Side-chain replacements in a minibinder against a Tistrella Mor domain protein

The target is a Mor transcription activator domain-containing protein from Tistrella.

Target sequence: MITEPETTQPGAARIAALIGAEATDLLIGSYGGTRRYIPSAGRLTGGHWLSALIGPEAAARFCDAFGPGHLTLPRHPTTRTDRRRLIGIAAGPAHAVAHRFGVTERWVYACRAAVRAARRARA

Starting binder sequence: SIDDEIFSLAYAFAQLFQKKNAKKYEKEYKRLYKRYKKLKKRAKTKKQKRALKIIKRNLDRFRRRINQ

Modelled complex:
Amino acid sequence: MITEPETTQPGAARIAALIGAEATDLLIGSYGGTRRYIPSAGRLTGGHWLSALIGPEAAARFCDAFGPGHLTLPRHPTTRTDRRRLIGIAAGPAHAVAHRFGVTERWVYACRAAVRAARRARA
Amino acid sequence: SIDDEIFSLAYAFAQLFQKKNAKKYEKEYKRLYKRYKKLKKRAKTKKQKRALKIIKRNLDRFRRRINQ
């Protein structure tokens, strides 16, 4: 029987079946819509961002199922979390946030302003 | 939203966890732990609480590295 090939964009339900709903929410909520290189389970380190995000056991299962190779993580179906919002609410000096995310300080200030405006609109 | 703040915390912690010298980053760890505590108080749904439980477990793993 031929199984469906490992795709470059697995669905959230398949990921959740593998690592659980809560770990999937963290993965997709934080990195959803981005293209990431996934190592094989044998190449996964404890310091890898995936291990740090969902723990070493779940990360190993994820890498075993989807690595090695690049894949695009699905977007979170119930939130509109995007990179701009993650940058805008990130703690620390603007230069540190910019370096962390690979963006300019100007962009960090813009993201923060957008978050403040959105919060005011909800008040 | 609270979900956005939870996901931002998870991302920030994943970046911190990749640092080799954990003891050097104890101040940033404490800042993230404060954010975790604030979000824990604000969490309302089962989903939010379970996501924060995963983050807490991983914060504790980093704390152990600081203490090593």

All structures and binding outcomes described here are computed, and none has been measured.

The first trial, S8D+I54S, gives a poorer predicted binder than the starting sequence, which remains the working design. Binder S8, on helix 1, has no steady partner, whereas binder I54, on helix 3, rests against target E22 and L26. The variant cannot be placed on the target with confidence. Serine would cover less of the nonpolar L26 than isoleucine does, a plausible cost, but its effect cannot be separated from that of the new aspartate.

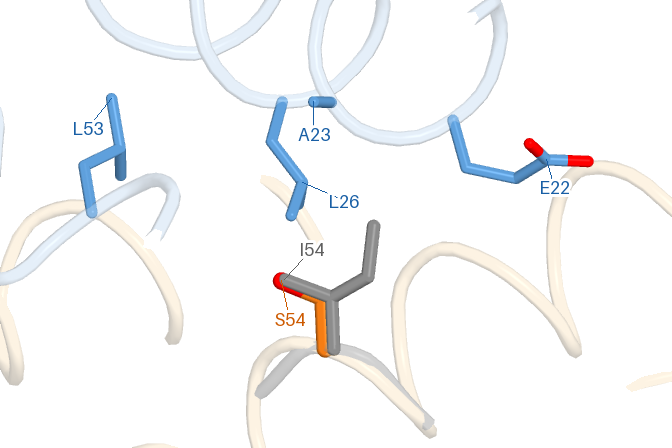
I54S, with the variant laid onto the earlier pose, showing the old side chain in gray, the new one in orange and target E22, A23, L26 and L53 in blue. These views use one predicted model apiece and draw its polar contacts as dashes; the text follows the consensus of the predictions, so the two can differ.

In the second trial, Y11F is about level by the score and is not carried forward. Phenylalanine lies against target S30 and Y31 just as the helix 1 tyrosine does, which suggests that the hydroxyl adds little here.

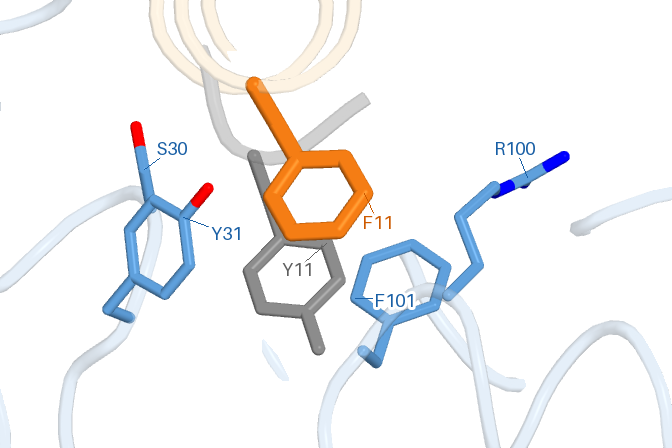
Y11F beside target S30, Y31, R100 and F101.

Q18L, the third trial, is disfavored by the calculation. The helix 1 glutamine leans on target W49. Leucine might seem a natural partner for tryptophan, yet the variant has no reliable pose, hinting that the position needs something the polar amide supplies.

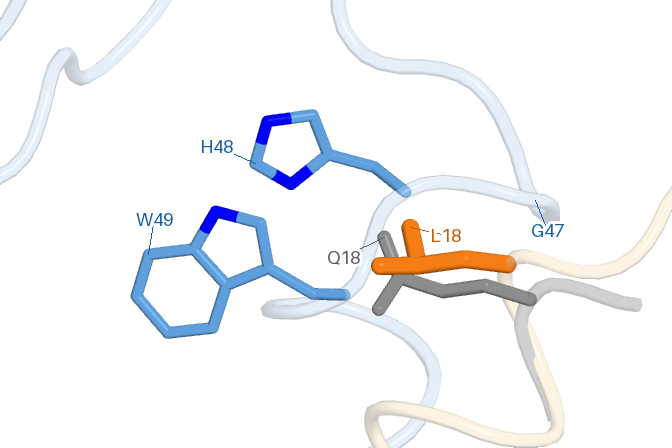
Q18L with target G47, H48 and W49.

The fourth trial introduces A14E, which is inferior by the score. The alanine's methyl group points from helix 1 onto target L53. The variant's placement is uncertain, but a long, charged side chain is probably hard to accommodate against this nonpolar surface.

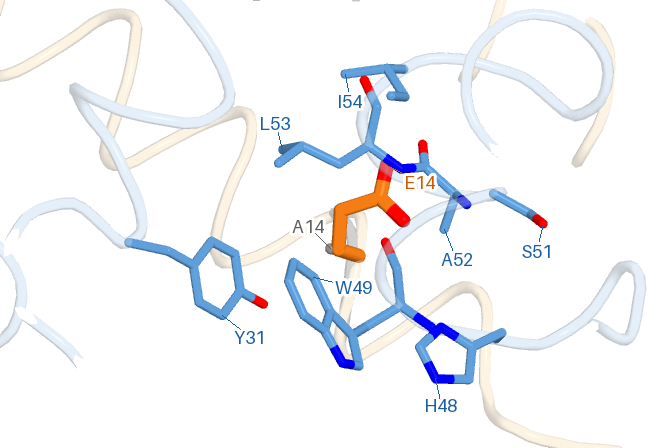
A14E, laid onto the earlier pose, among target Y31, W49, A52 and L53.

With F7R, the fifth trial yields a poorer predicted binder. On helix 1, F7 touches target D25, L26, G29 and T79, and also makes a backbone hydrogen bond with S30. Arginine could in principle pair with D25, but no dependable complex emerges. A flexible, charged chain seems a poor substitute for the flat ring.

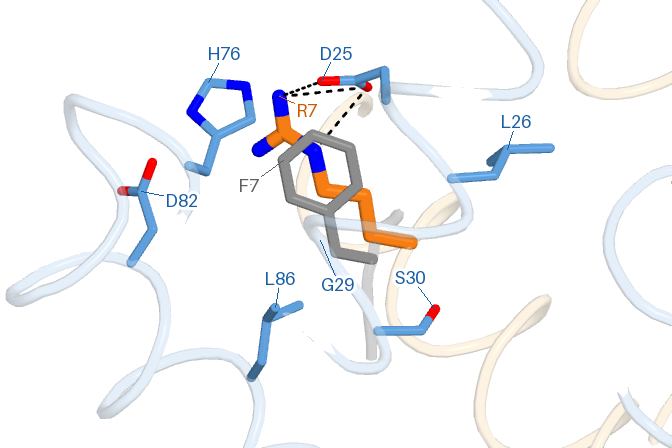
F7R near target D25, L26, G29 and S30.

The calculation disfavors A51H+I54R in the sixth trial. Both original residues face target L26 from helix 3, and binder I54 also reaches target E22. No trustworthy pose is found for the variant. Added bulk and polarity around L26 may be responsible, although neither replacement can be blamed individually.

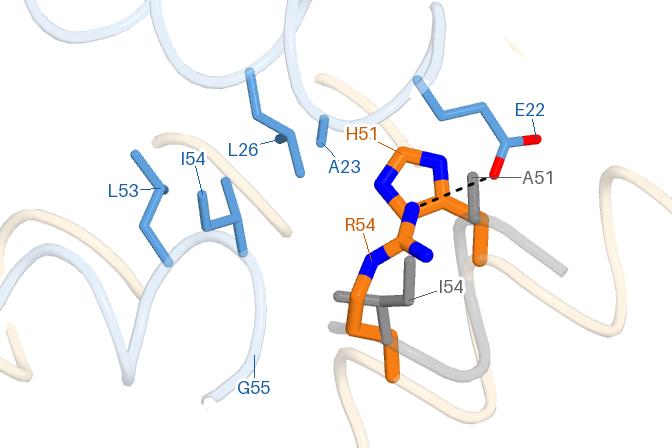
A51H+I54R with target E22, A23, L26 and L53.

The seventh trial, D4F+K47L, is inferior by the score. Binder D4, on helix 1, only grazes target T81 and L86, while K47, on helix 3, forms a salt bridge with target D25. The new contacts are unresolved. Leucine cannot keep that ion pair, which may explain the decline, but the phenylalanine could also contribute.

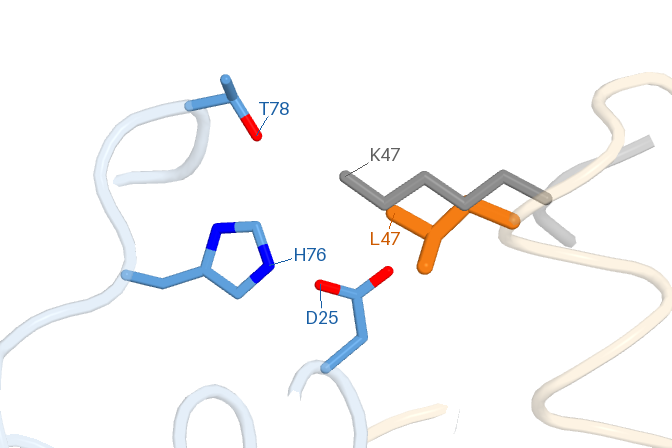
K47L, laid onto the earlier pose, near target D25, H76 and T78.

F7K, in the eighth trial, is a poorer predicted binder, so the starting sequence is still the working design. Like arginine, lysine removes the ring that covers target L26 and G29 and leaves the pose in doubt. The two results suggest that this patch prefers nonpolar packing to a positive charge, despite the nearby D25.

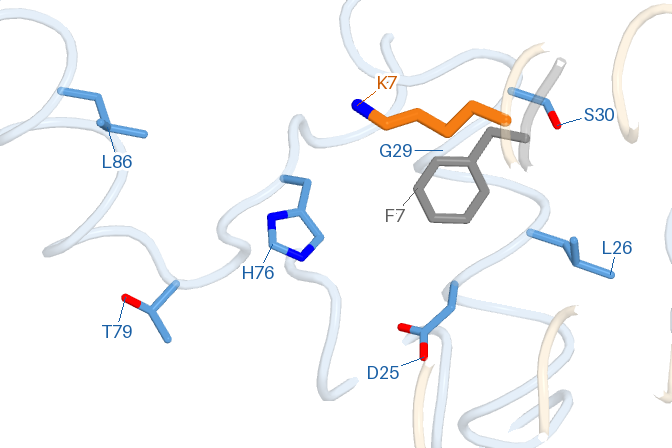
F7K beside target D25, L26, G29, S30 and T79.

The ninth trial, F17S, is strongly favored by the calculation and becomes the working design. The helix 1 phenylalanine lies against target G47 and A52, whereas serine forms a hydrogen bond to the backbone of G47, in a loop. Binder Q18 gains a backbone-to-backbone hydrogen bond with G47 and a contact with target H48, and binder Y11 reaches target R100. The smaller, polar side chain probably lets the helix settle against the loop, whose exposed backbone offers hydrogen bonds that a phenyl ring cannot use.

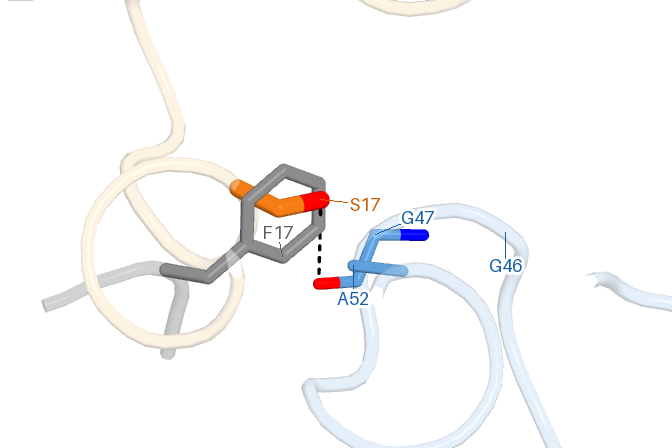
F17S with target G46, G47 and A52.

In the tenth trial, Q15V makes a far poorer predicted binder. The glutamine extends from helix 1 to form a hydrogen bond with target Y31, and with valine there is no convincing pose. Valine has no polar group for that bond, and its branched shape is less suited to a helix. Either could contribute.

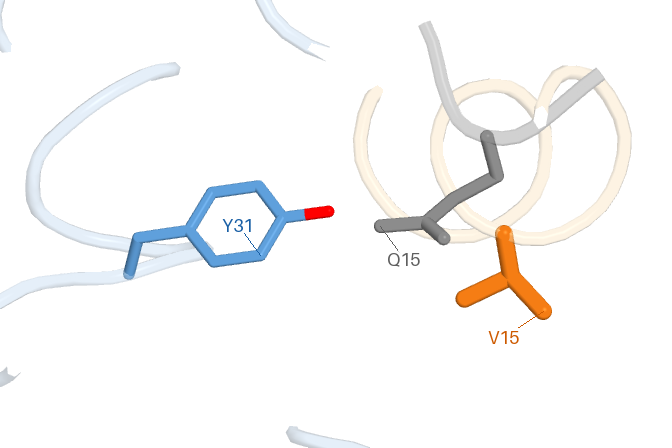
Q15V next to target Y31.

K47R, the eleventh trial, is superior by the score and joins F17S in the working design. Arginine keeps the salt bridge to target D25, while binder Y11 loses its contact with target R100 and binder Q18 loses a hydrogen bond to the backbone of target W49. The broad guanidinium group may meet the carboxylate with better geometry, but the contacts alone do not explain the gain.

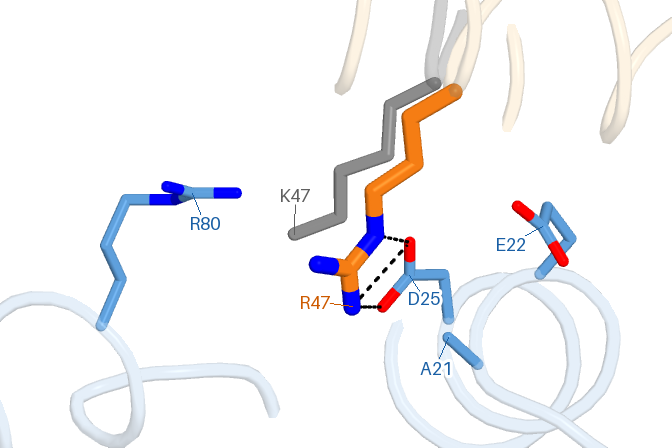
K47R among target A21, E22, D25 and R80.

The twelfth trial applies Q18L to this working design, and the calculation strongly disfavors it. Leucine still touches target W49, but the backbone hydrogen bond between position 18 and target G47 disappears. New contacts from binder A14 and N58 to target L53 do not compensate. Since leucine fares badly in both backgrounds, glutamine seems better suited to the polar edge of this loop.

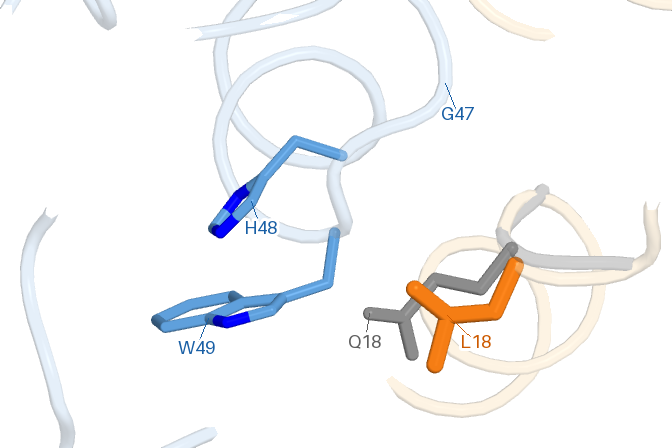
Q18L, with the old binder laid onto the new pose, beside target G47, H48 and W49.

A51G+R61P, in the thirteenth trial, is far inferior by the score. Glycine only brushes target L26, where alanine sits firmly, and proline gives up the arginine's contact with target P56. Binder Q18 loses its backbone bond to target G47, although A14 gains a contact with target L53. Glycine and proline both tend to destabilize helices, so helix 3 may suffer along with the packing, but their shares are unknown.

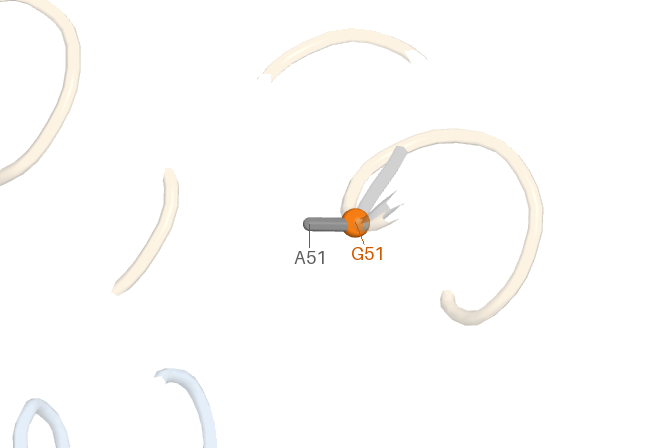
A51G, with the old binder laid onto the new pose and no target residue close enough to be drawn.

The fourteenth trial, F13L+Q15E, gives a better predicted binder, and both helix 1 replacements enter the working design. Leucine scarcely reaches target A52, on which the phenylalanine rests, and glutamate preserves the hydrogen bond to target Y31. Binder A14 now meets target L53 and binder N58 bonds to the L53 backbone, while S17 loses its bond to target G47. A carboxylate is a good acceptor for a tyrosine hydroxyl, and less bulk at position 13 may allow a closer fit, but neither replacement is tested alone.

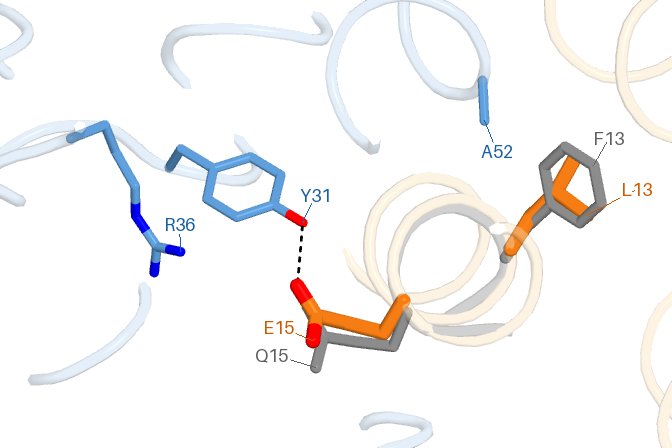
F13L+Q15E, with the old binder laid onto the new pose, near target Y31, R36 and A52.

The calculation heavily disfavors A51P in the fifteenth trial. Proline keeps the contact with target L26, but the salt bridge from binder R47 to target D25 is lost, even as binder Q18 gains a contact with target H48 and a bond to the W49 backbone. Proline lacks the amide hydrogen that would normally bond to residue 47, one turn earlier, so it may distort this part of helix 3.

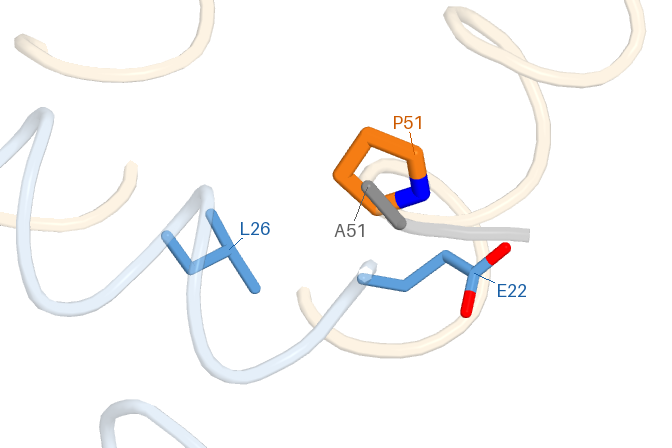
A51P with target E22 and L26.

In the sixteenth trial, I54F is inferior by the score. Phenylalanine touches the same target residues as isoleucine: E22, A23, L26 and the target's own I54. The pose shifts, however, taking binder A51 and I55 off target L26 and binder Y11 off target S30, while Q18 adds contacts with target H48 and the W49 backbone. The larger ring appears to keep its place at its neighbors' expense.

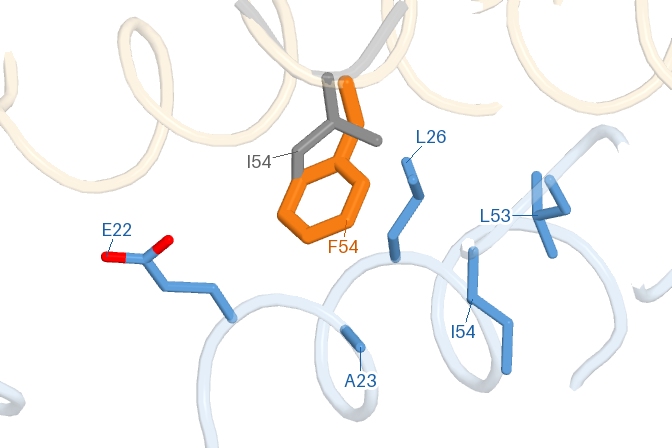
Binder I54F, with the old binder laid onto the new pose, among target E22, A23, L26, L53 and I54.

Y11M, the seventeenth trial, produces a much poorer predicted binder and leaves the working design unchanged. Methionine retains target S30 and Y31 and exchanges V103 for R100 and F101, while binder A14 loses touch with Y31. Binder D4 gains a salt bridge with target R85, and Q18 again picks up target H48 and the W49 backbone, so added contacts need not mean improvement. Given the earlier tolerance of phenylalanine, the aromatic ring is probably what matters at position 11.

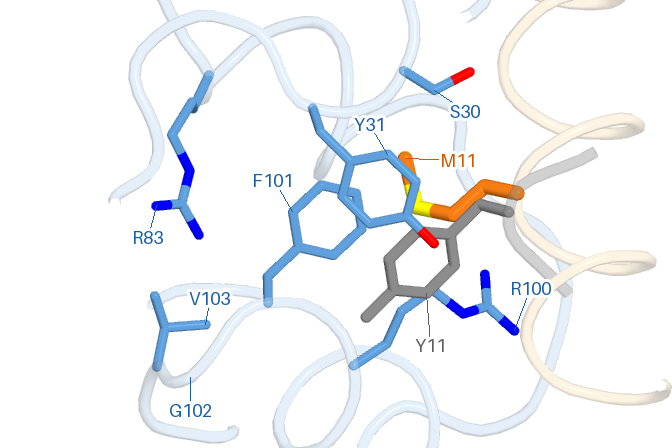
Y11M beside target S30, Y31, R100, F101 and V103.

The best design of the series carries F13L+Q15E+F17S+K47R. It is a far better predicted binder than the starting design, and its interface is modelled with confidence.

Final binder sequence: SIDDEIFSLAYALAELSQKKNAKKYEKEYKRLYKRYKKLKKRAKTKRQKRALKIIKRNLDRFRRRINQ

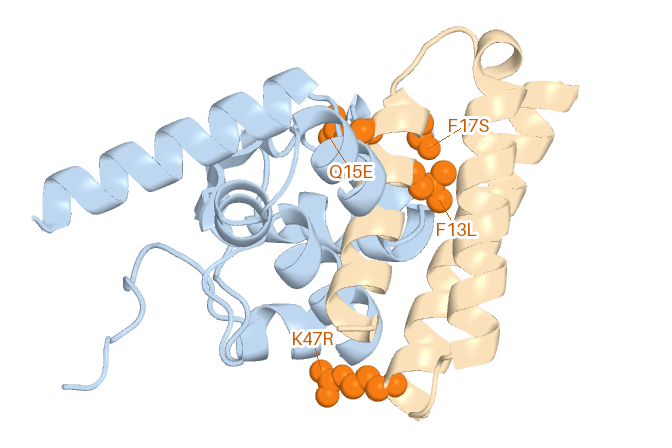
The whole final complex, with the target in pale blue, the binder in pale orange and the side chains that differ from the start as orange spheres.

On binder helix 1, the predictions favor aromatic rings at position 7, over target L26 and G29, and at position 11, against target S30 and Y31. They also favor a small nonpolar residue at 14, facing target L53, a hydrogen-bonding partner for target Y31 at 15, and glutamine at 18, beside target W49. The largest gain comes from serine in place of phenylalanine at 17, where small size may matter more than the hydrogen bond, which the final design lacks.

On helix 3, the predictions favor arginine at 47 to pair with target D25, and alanine at 51 and isoleucine at 54 around target L26. The untested binder residues R50, I55, N58 and R61 complete this face, meeting target E22, L26, A52 and P56 respectively. The replacements to avoid are a positive charge at 7, methionine at 11, glutamate at 14, valine at 15, leucine at 18, proline at 51 and phenylalanine at 54. Polar residues at 54, and glycine or further prolines in helix 3, are also suspect, though that evidence comes only from paired replacements.